# Mutations in a minibinder modelled against GntX

Target, the bacterial DNA utilization protein GntX: MRWTALAFTHLAEILSPSRCAACDSLLDRRALLCAICASTVLRWSGDGNPLAFGHYGGALSSALLRLKYGNRPDLGAALGQLLVPVVLAHLTPRDVDLVIPVPVPYDRLVQRGYNQSALIGRPLASALMARLETRALARKDGSVRQAGLNRSDRLKNLQGAFVLRAPKRVRGKRVVLVDDVRTTGATLQACEDLLLKGGADVVATAVVARTELFES

Starting design, a 66-residue minibinder: MTIEEIIEEAKKRLPPHVIKDVEEKVKKVNKKELEKEIEKVMERNGMEKTVPNYIFVLFLILEELF

Predicted structure:
Amino acid sequence: MRWTALAFTHLAEILSPSRCAACDSLLDRRALLCAICASTVLRWSGDGNPLAFGHYGGALSSALLRLKYGNRPDLGAALGQLLVPVVLAHLTPRDVDLVIPVPVPYDRLVQRGYNQSALIGRPLASALMARLETRALARKDGSVRQAGLNRSDRLKNLQGAFVLRAPKRVRGKRVVLVDDVRTTGATLQACEDLLLKGGADVVATAVVARTELFES
Amino acid sequence: MTIEEIIEEAKKRLPPHVIKDVEEKVKKVNKKELEKEIEKVMERNGMEKTVPNYIFVLFLILEELF
């Protein structure tokens, strides 16, 4: 067993129940996913912008859906643990000051009760010996909402959707920006641009899953 | 699959309040365009055309839009 797979098994058992994160079947071994669900995961092997564990779909998406909509915040740490080896392959602990999760819209935070990207980011921050910074970025309340499939209006709305509330907390800091899924890259780009304007050095962006919602 | 078919399958897997939220969002979008976009996303990403993947993609698109 490679170091990465062994570390996953130990951390998942410590931080997660002994049930499959995707289908909830009982596991008789230390693992995040049962064998059937694990066989549906396609690891990401493309570029590292953002760094990613896998492709959206299959068991990875099932776990993400349960995290976001199934009232399973415990799956955030489990999914973040999947991402730890990916990030450590490109970054050295102590070379990162902050892990910053992409903020969620306020109405989603109220409905869901947590920011899933912050939950995913917590094990990354621990592994990098960095602080999880959850208050520097914010999503503006829903005065600017996307409706319909108009890419132009959506991109314009995302440009104004985020604010850097505490620039002094990020100035001069080396930052990893984390989200659950990269779809178009627009959210990550908007957040990264704000952090750079605030004087941060965004050394990596990381997601659990990648997909392409629209042609770029 | 049609949006109605996808939602009926999602009801078997997710809590009623989540489904109600999705139904409200779908009312704000052209359903035929949404169905076409779901198919394009699945094809672009090499996703197998399974019921779970249709559910995953619908929810992902709606989260991106709203």

The site combined a nonpolar surface (target Y56, L65, Y69, V181, L213), basic residues (K68, R108, R154) and the T211–E215 loop. The binder met it mainly through helices 3 and 4. All structures and binding effects were computed by a predictive model, not measured experimentally. Each step mutated the working design, the best so far, and mutations were carried forward only where stated.

## Step 1: L34A/E37D

In predicted binding, L34A/E37D was a large step backward from the starting design. In binder helix 3, L34 had grazed target L149 and E37 had packed against F214. Shortening both may have removed support, but the variant gave no reliable complex to inspect.

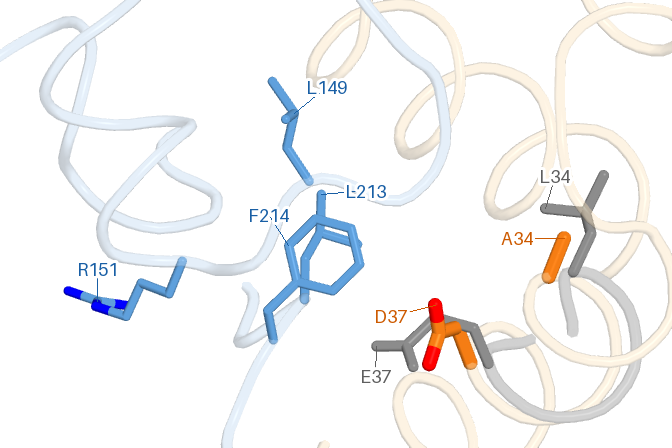
L34A/E37D near target L149, L213 and F214, with old side chains gray, new ones orange and target residues blue. Dashes in these pictures mark polar contacts in a single prediction; only those that persist from model to model count as bonds in the text.

## Step 2: L14F/P52E

On this prediction, L14F/P52E would strengthen binding, and both mutations were kept. Binder loop residue L14 had packed against target L65, whereas F14 also reached Y69, plausibly covering more nonpolar surface. Position 52, in helix 4, made no stable contact before or after, but its contribution could not be excluded.

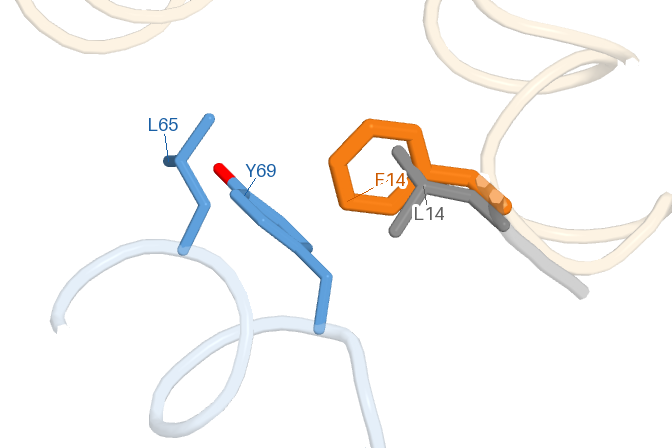
L14F beside target L65 and Y69.

## Step 3: F56R/F59Y

Modelled binding deteriorated after F56R/F59Y, both in helix 4. Binder R56 kept much of the phenylalanine's packing and added hydrogen bonds to target G58, S61 and S62, while Y59 still lay against L65 and Y69. Binder N53 lost its hydrogen bond to the G58 backbone. Burying a long, charged side chain may have cost more than the new bonds returned.

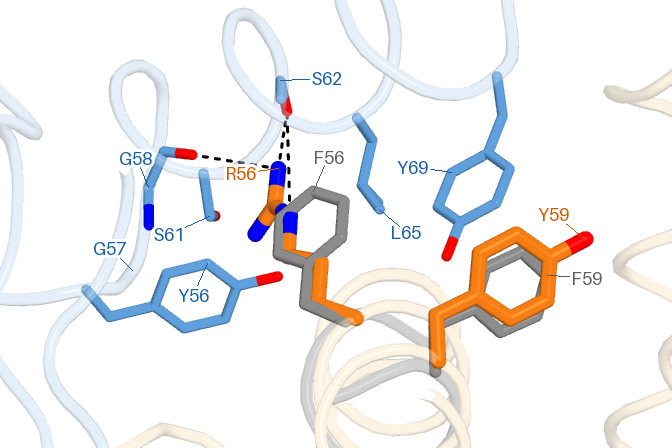
F56R/F59Y among target Y56, G58, S61, S62, L65 and Y69.

## Step 4: E37D/N53V

With E37D/N53V, predicted binding fell sharply, and no dependable pose emerged. Binder E37 had only brushed target L149, L213 and F214. Valine could not reproduce the N53 side chain's hydrogen bond to G58, although E37D, shared with step 1, was also suspect.

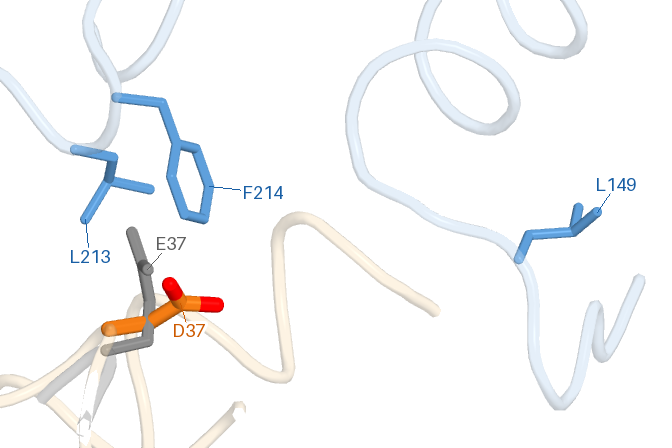
E37D near target L149, L213 and F214.

## Step 5: E37Y/F56W

The E37Y/F56W variant was predicted to bind less tightly than the working design. Binder Y37 packed against target L149 and F214, and W56 kept most of the phenylalanine's contacts. However, binder R44 lost its hydrogen bonds to the E212 and L213 backbone, suggesting that the added bulk shifted helix 3.

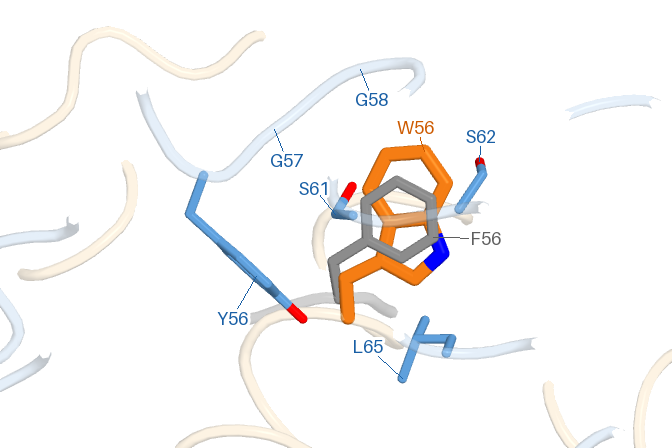
F56W beside target Y56, S61, S62 and L65.

## Step 6: L34I/I61E

The L34I/I61E change severely hurt predicted binding and left the pose uncertain. Binder L34 had rested on target L149, and I61, in helix 4, on L213. A carboxylate suits such a nonpolar neighbor poorly, though the two mutations were not separated.

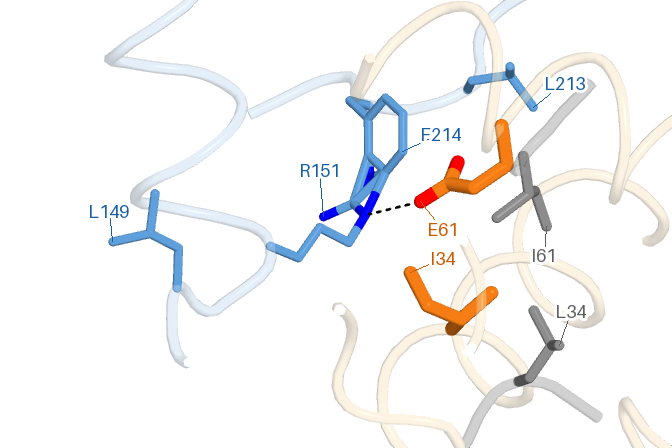
L34I/I61E near target L149, L213 and F214.

## Step 7: L60V

For modelled binding, L60V was a major setback. Binder L60, in helix 4, had packed among target Y56, V181, T183 and L213, but valine reached only Y56 and L213. Binder R44 and N53 also lost contacts, consistent with an underfilled pocket loosening the wider interface.

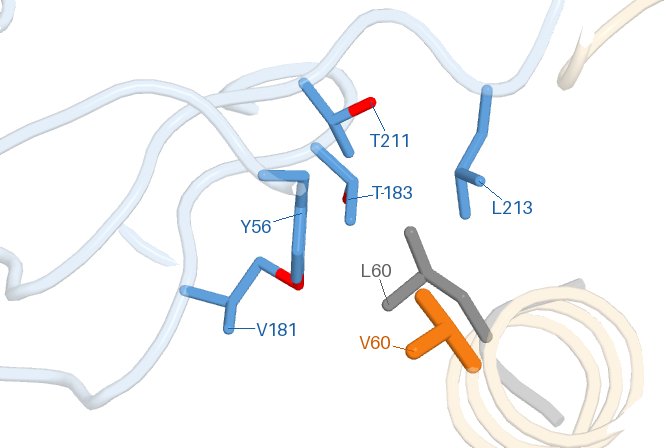
L60V among target Y56, V181, T183 and L213.

## Step 8: E43K/E64Y

According to the model, E43K/E64Y would weaken binding. Binder position 43, in helix 3, had no lasting contact either way. In helix 4, Y64 packed against target R154 and T184 and formed a backbone hydrogen bond to R154, but gave up the glutamate's bonds to T183 and T184. Binder I61 also left L213. Packing apparently did not compensate for these losses.

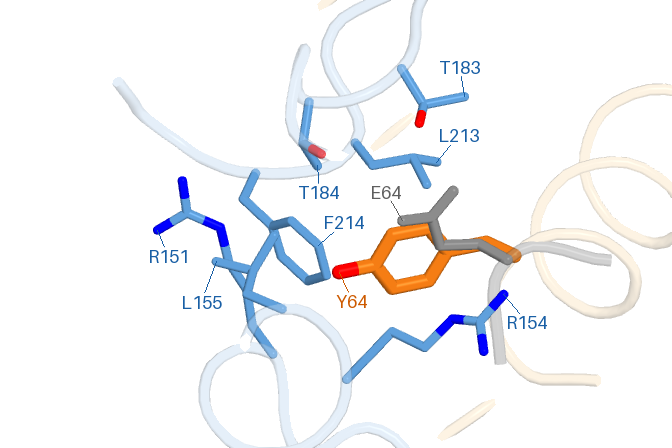
E64Y near target R154, T183, T184 and L213.

## Step 9: K25G/E64S

Predicted binding declined after K25G/E64S. Removing binder K25 from helix 2 relieved a like-charge approach to target R108, although glycine tends to destabilize helices. S64 made only a backbone hydrogen bond to R154, losing the threonine bonds and the packing on L213 and F214, which may have outweighed that relief.

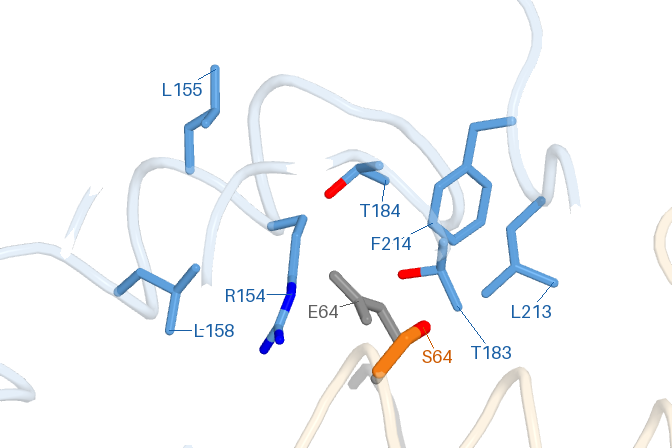
E64S near target R154, T183, T184, L213 and F214.

## Step 10: E63D/E64R

With E63D/E64R, computed binding went down. In helix 4, binder D63 kept the salt bridge to target K68 and added one to R108 and a hydrogen bond to Y69. R64 bonded to T183 but no longer to T184, and lost F214. Placing a positive charge near target R154 was a plausible cause.

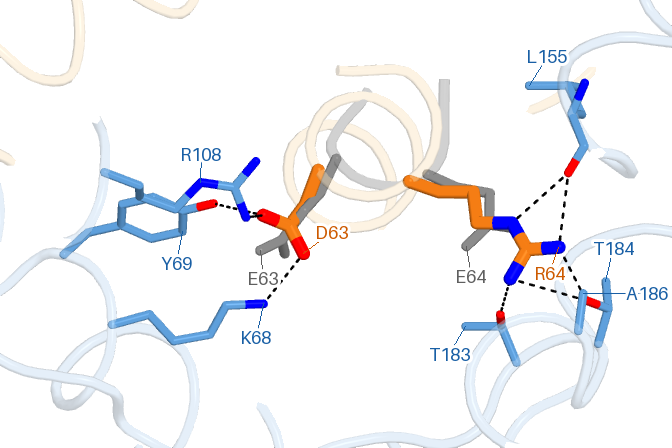
E63D/E64R near target K68, Y69, R108, T183 and T184.

## Step 11: K28F

Taken alone, K28F was expected to bind less tightly than the working design. In helix 2, binder K28 had skimmed target Q146, and F28 merely skimmed L149, while binder L65 lost its packing on L149. The ring seemingly found no surface to bury against.

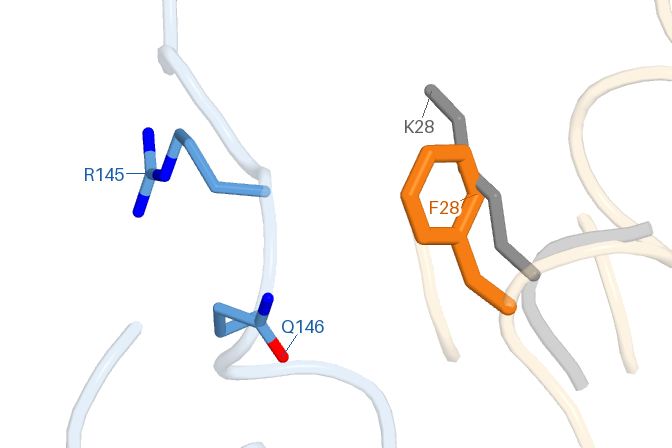
K28F near target R145 and Q146.

## Step 12: K28S/L34V

The K28S/L34V change hurt modelled binding. Binder S28 made no persistent contact, and V34 only grazed target L149, where leucine had packed. Binder I61 gained F214, but R44, N45 and N53 each lost a contact, suggesting a less settled fit.

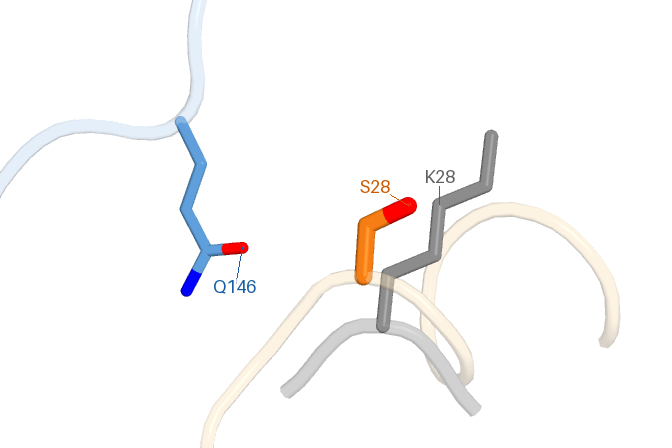
K28S near target Q146.

## Step 13: F14Q/N53L

In predicted binding, F14Q/N53L fell far behind the working design, with no trustworthy pose. It removed both the binder ring covering target L65 and Y69 and the amide bonded to G58. Either loss could have been responsible.

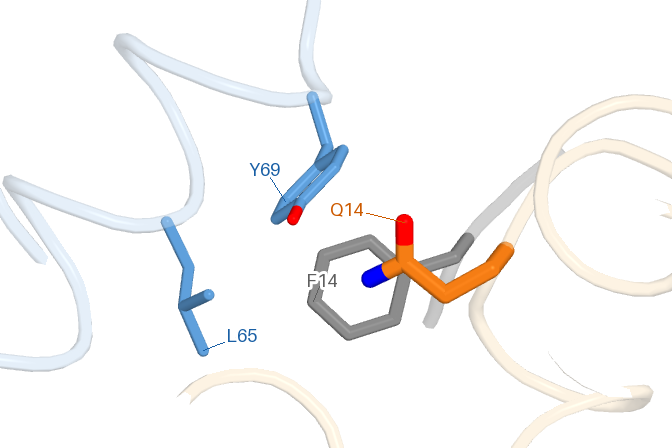
F14Q beside target L65 and Y69.

## Step 14: L60F

On this prediction, L60F would make binding much weaker. No credible complex was obtained, so the ring's contacts were unknown. Together with L60V, this suggested that the pocket formed by target Y56, V181, T183 and L213 was sized for leucine.

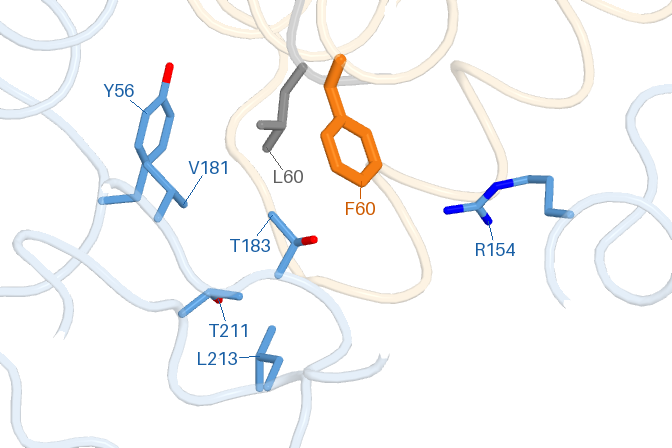
L60F among target Y56, V181, T183 and L213.

## Step 15: E37L/Y54R

Modelled binding improved after E37L/Y54R, and both mutations were kept. Binder L37 packed against target L149 and F214, nonpolar residues that glutamate had only brushed, although binder R44 lost its bond to the E212 backbone. Position 54, in helix 4, had no consistent contact in either form. The leucine offered a plausible but unisolated explanation.

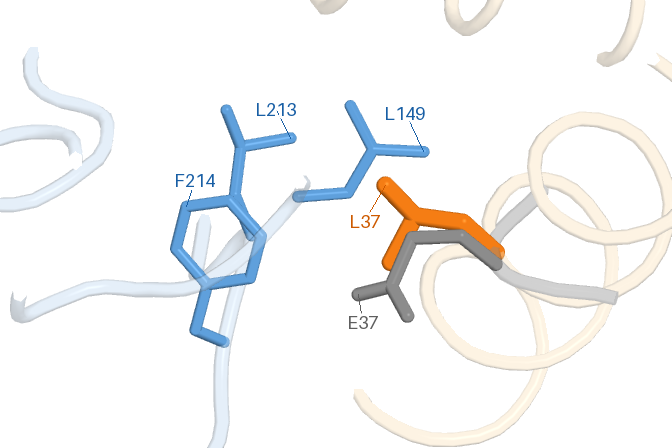
E37L near target L149, L213 and F214.

## Step 16: F56S

With F56S, predicted binding rose sharply, and the mutation was kept. Binder S56 retained the packing and backbone hydrogen bond to target Y56, gave up packing on G58, S61, S62 and L65, and hydrogen-bonded to S61. Binder E64 lost packing on R154. Because R56 had also bonded to S61, small size probably mattered, perhaps by relieving crowding.

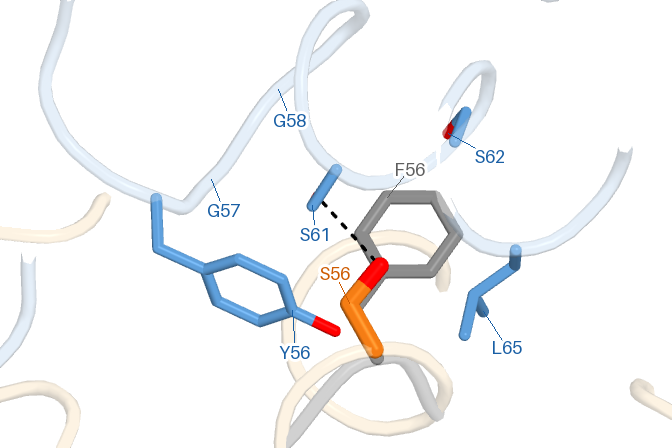
F56S beside target Y56, S61, S62 and L65.

## Final design and site preferences

The best design carried L14F/P52E/E37L/Y54R/F56S. Its interface was modelled with confidence, and its predicted binding far exceeded that of the start.

Final sequence: MTIEEIIEEAKKRFPPHVIKDVEEKVKKVNKKELEKLIEKVMERNGMEKTVENRISVLFLILEELF

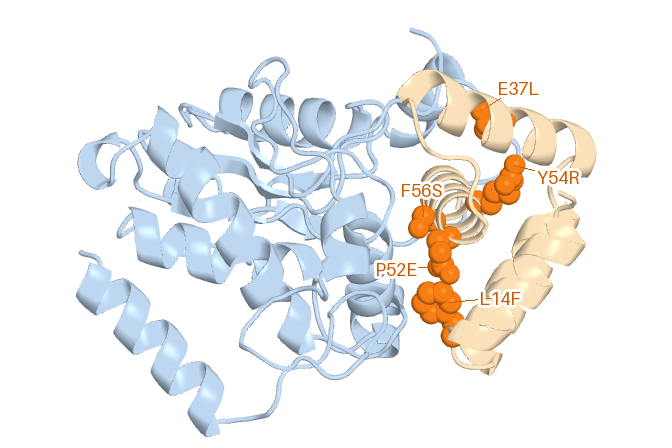
The final complex, with the target pale blue, the binder pale orange and side chains differing from the start as orange spheres.

The predictions favored leucine at binder position 60, in the pocket beside target Y56 and L213, and a small polar residue at 56, facing S61. Binder F14 and F59 covered target L65 and Y69. Acidic residues at 63 and 64 complemented target K68, R108 and R154, while binder R44, N45 and N53 hydrogen-bonded to the target's loop backbone. Leucine at 37 accompanied a gain, although its packing was not evident in the final interface.

The clearest changes to avoid were valine or phenylalanine at binder position 60, bulk at 56 and phenylalanine at 28. On evidence from paired mutations only, the predictions also disfavored replacing L34, N53 or E64, aspartate at 37 and glutamate at 61.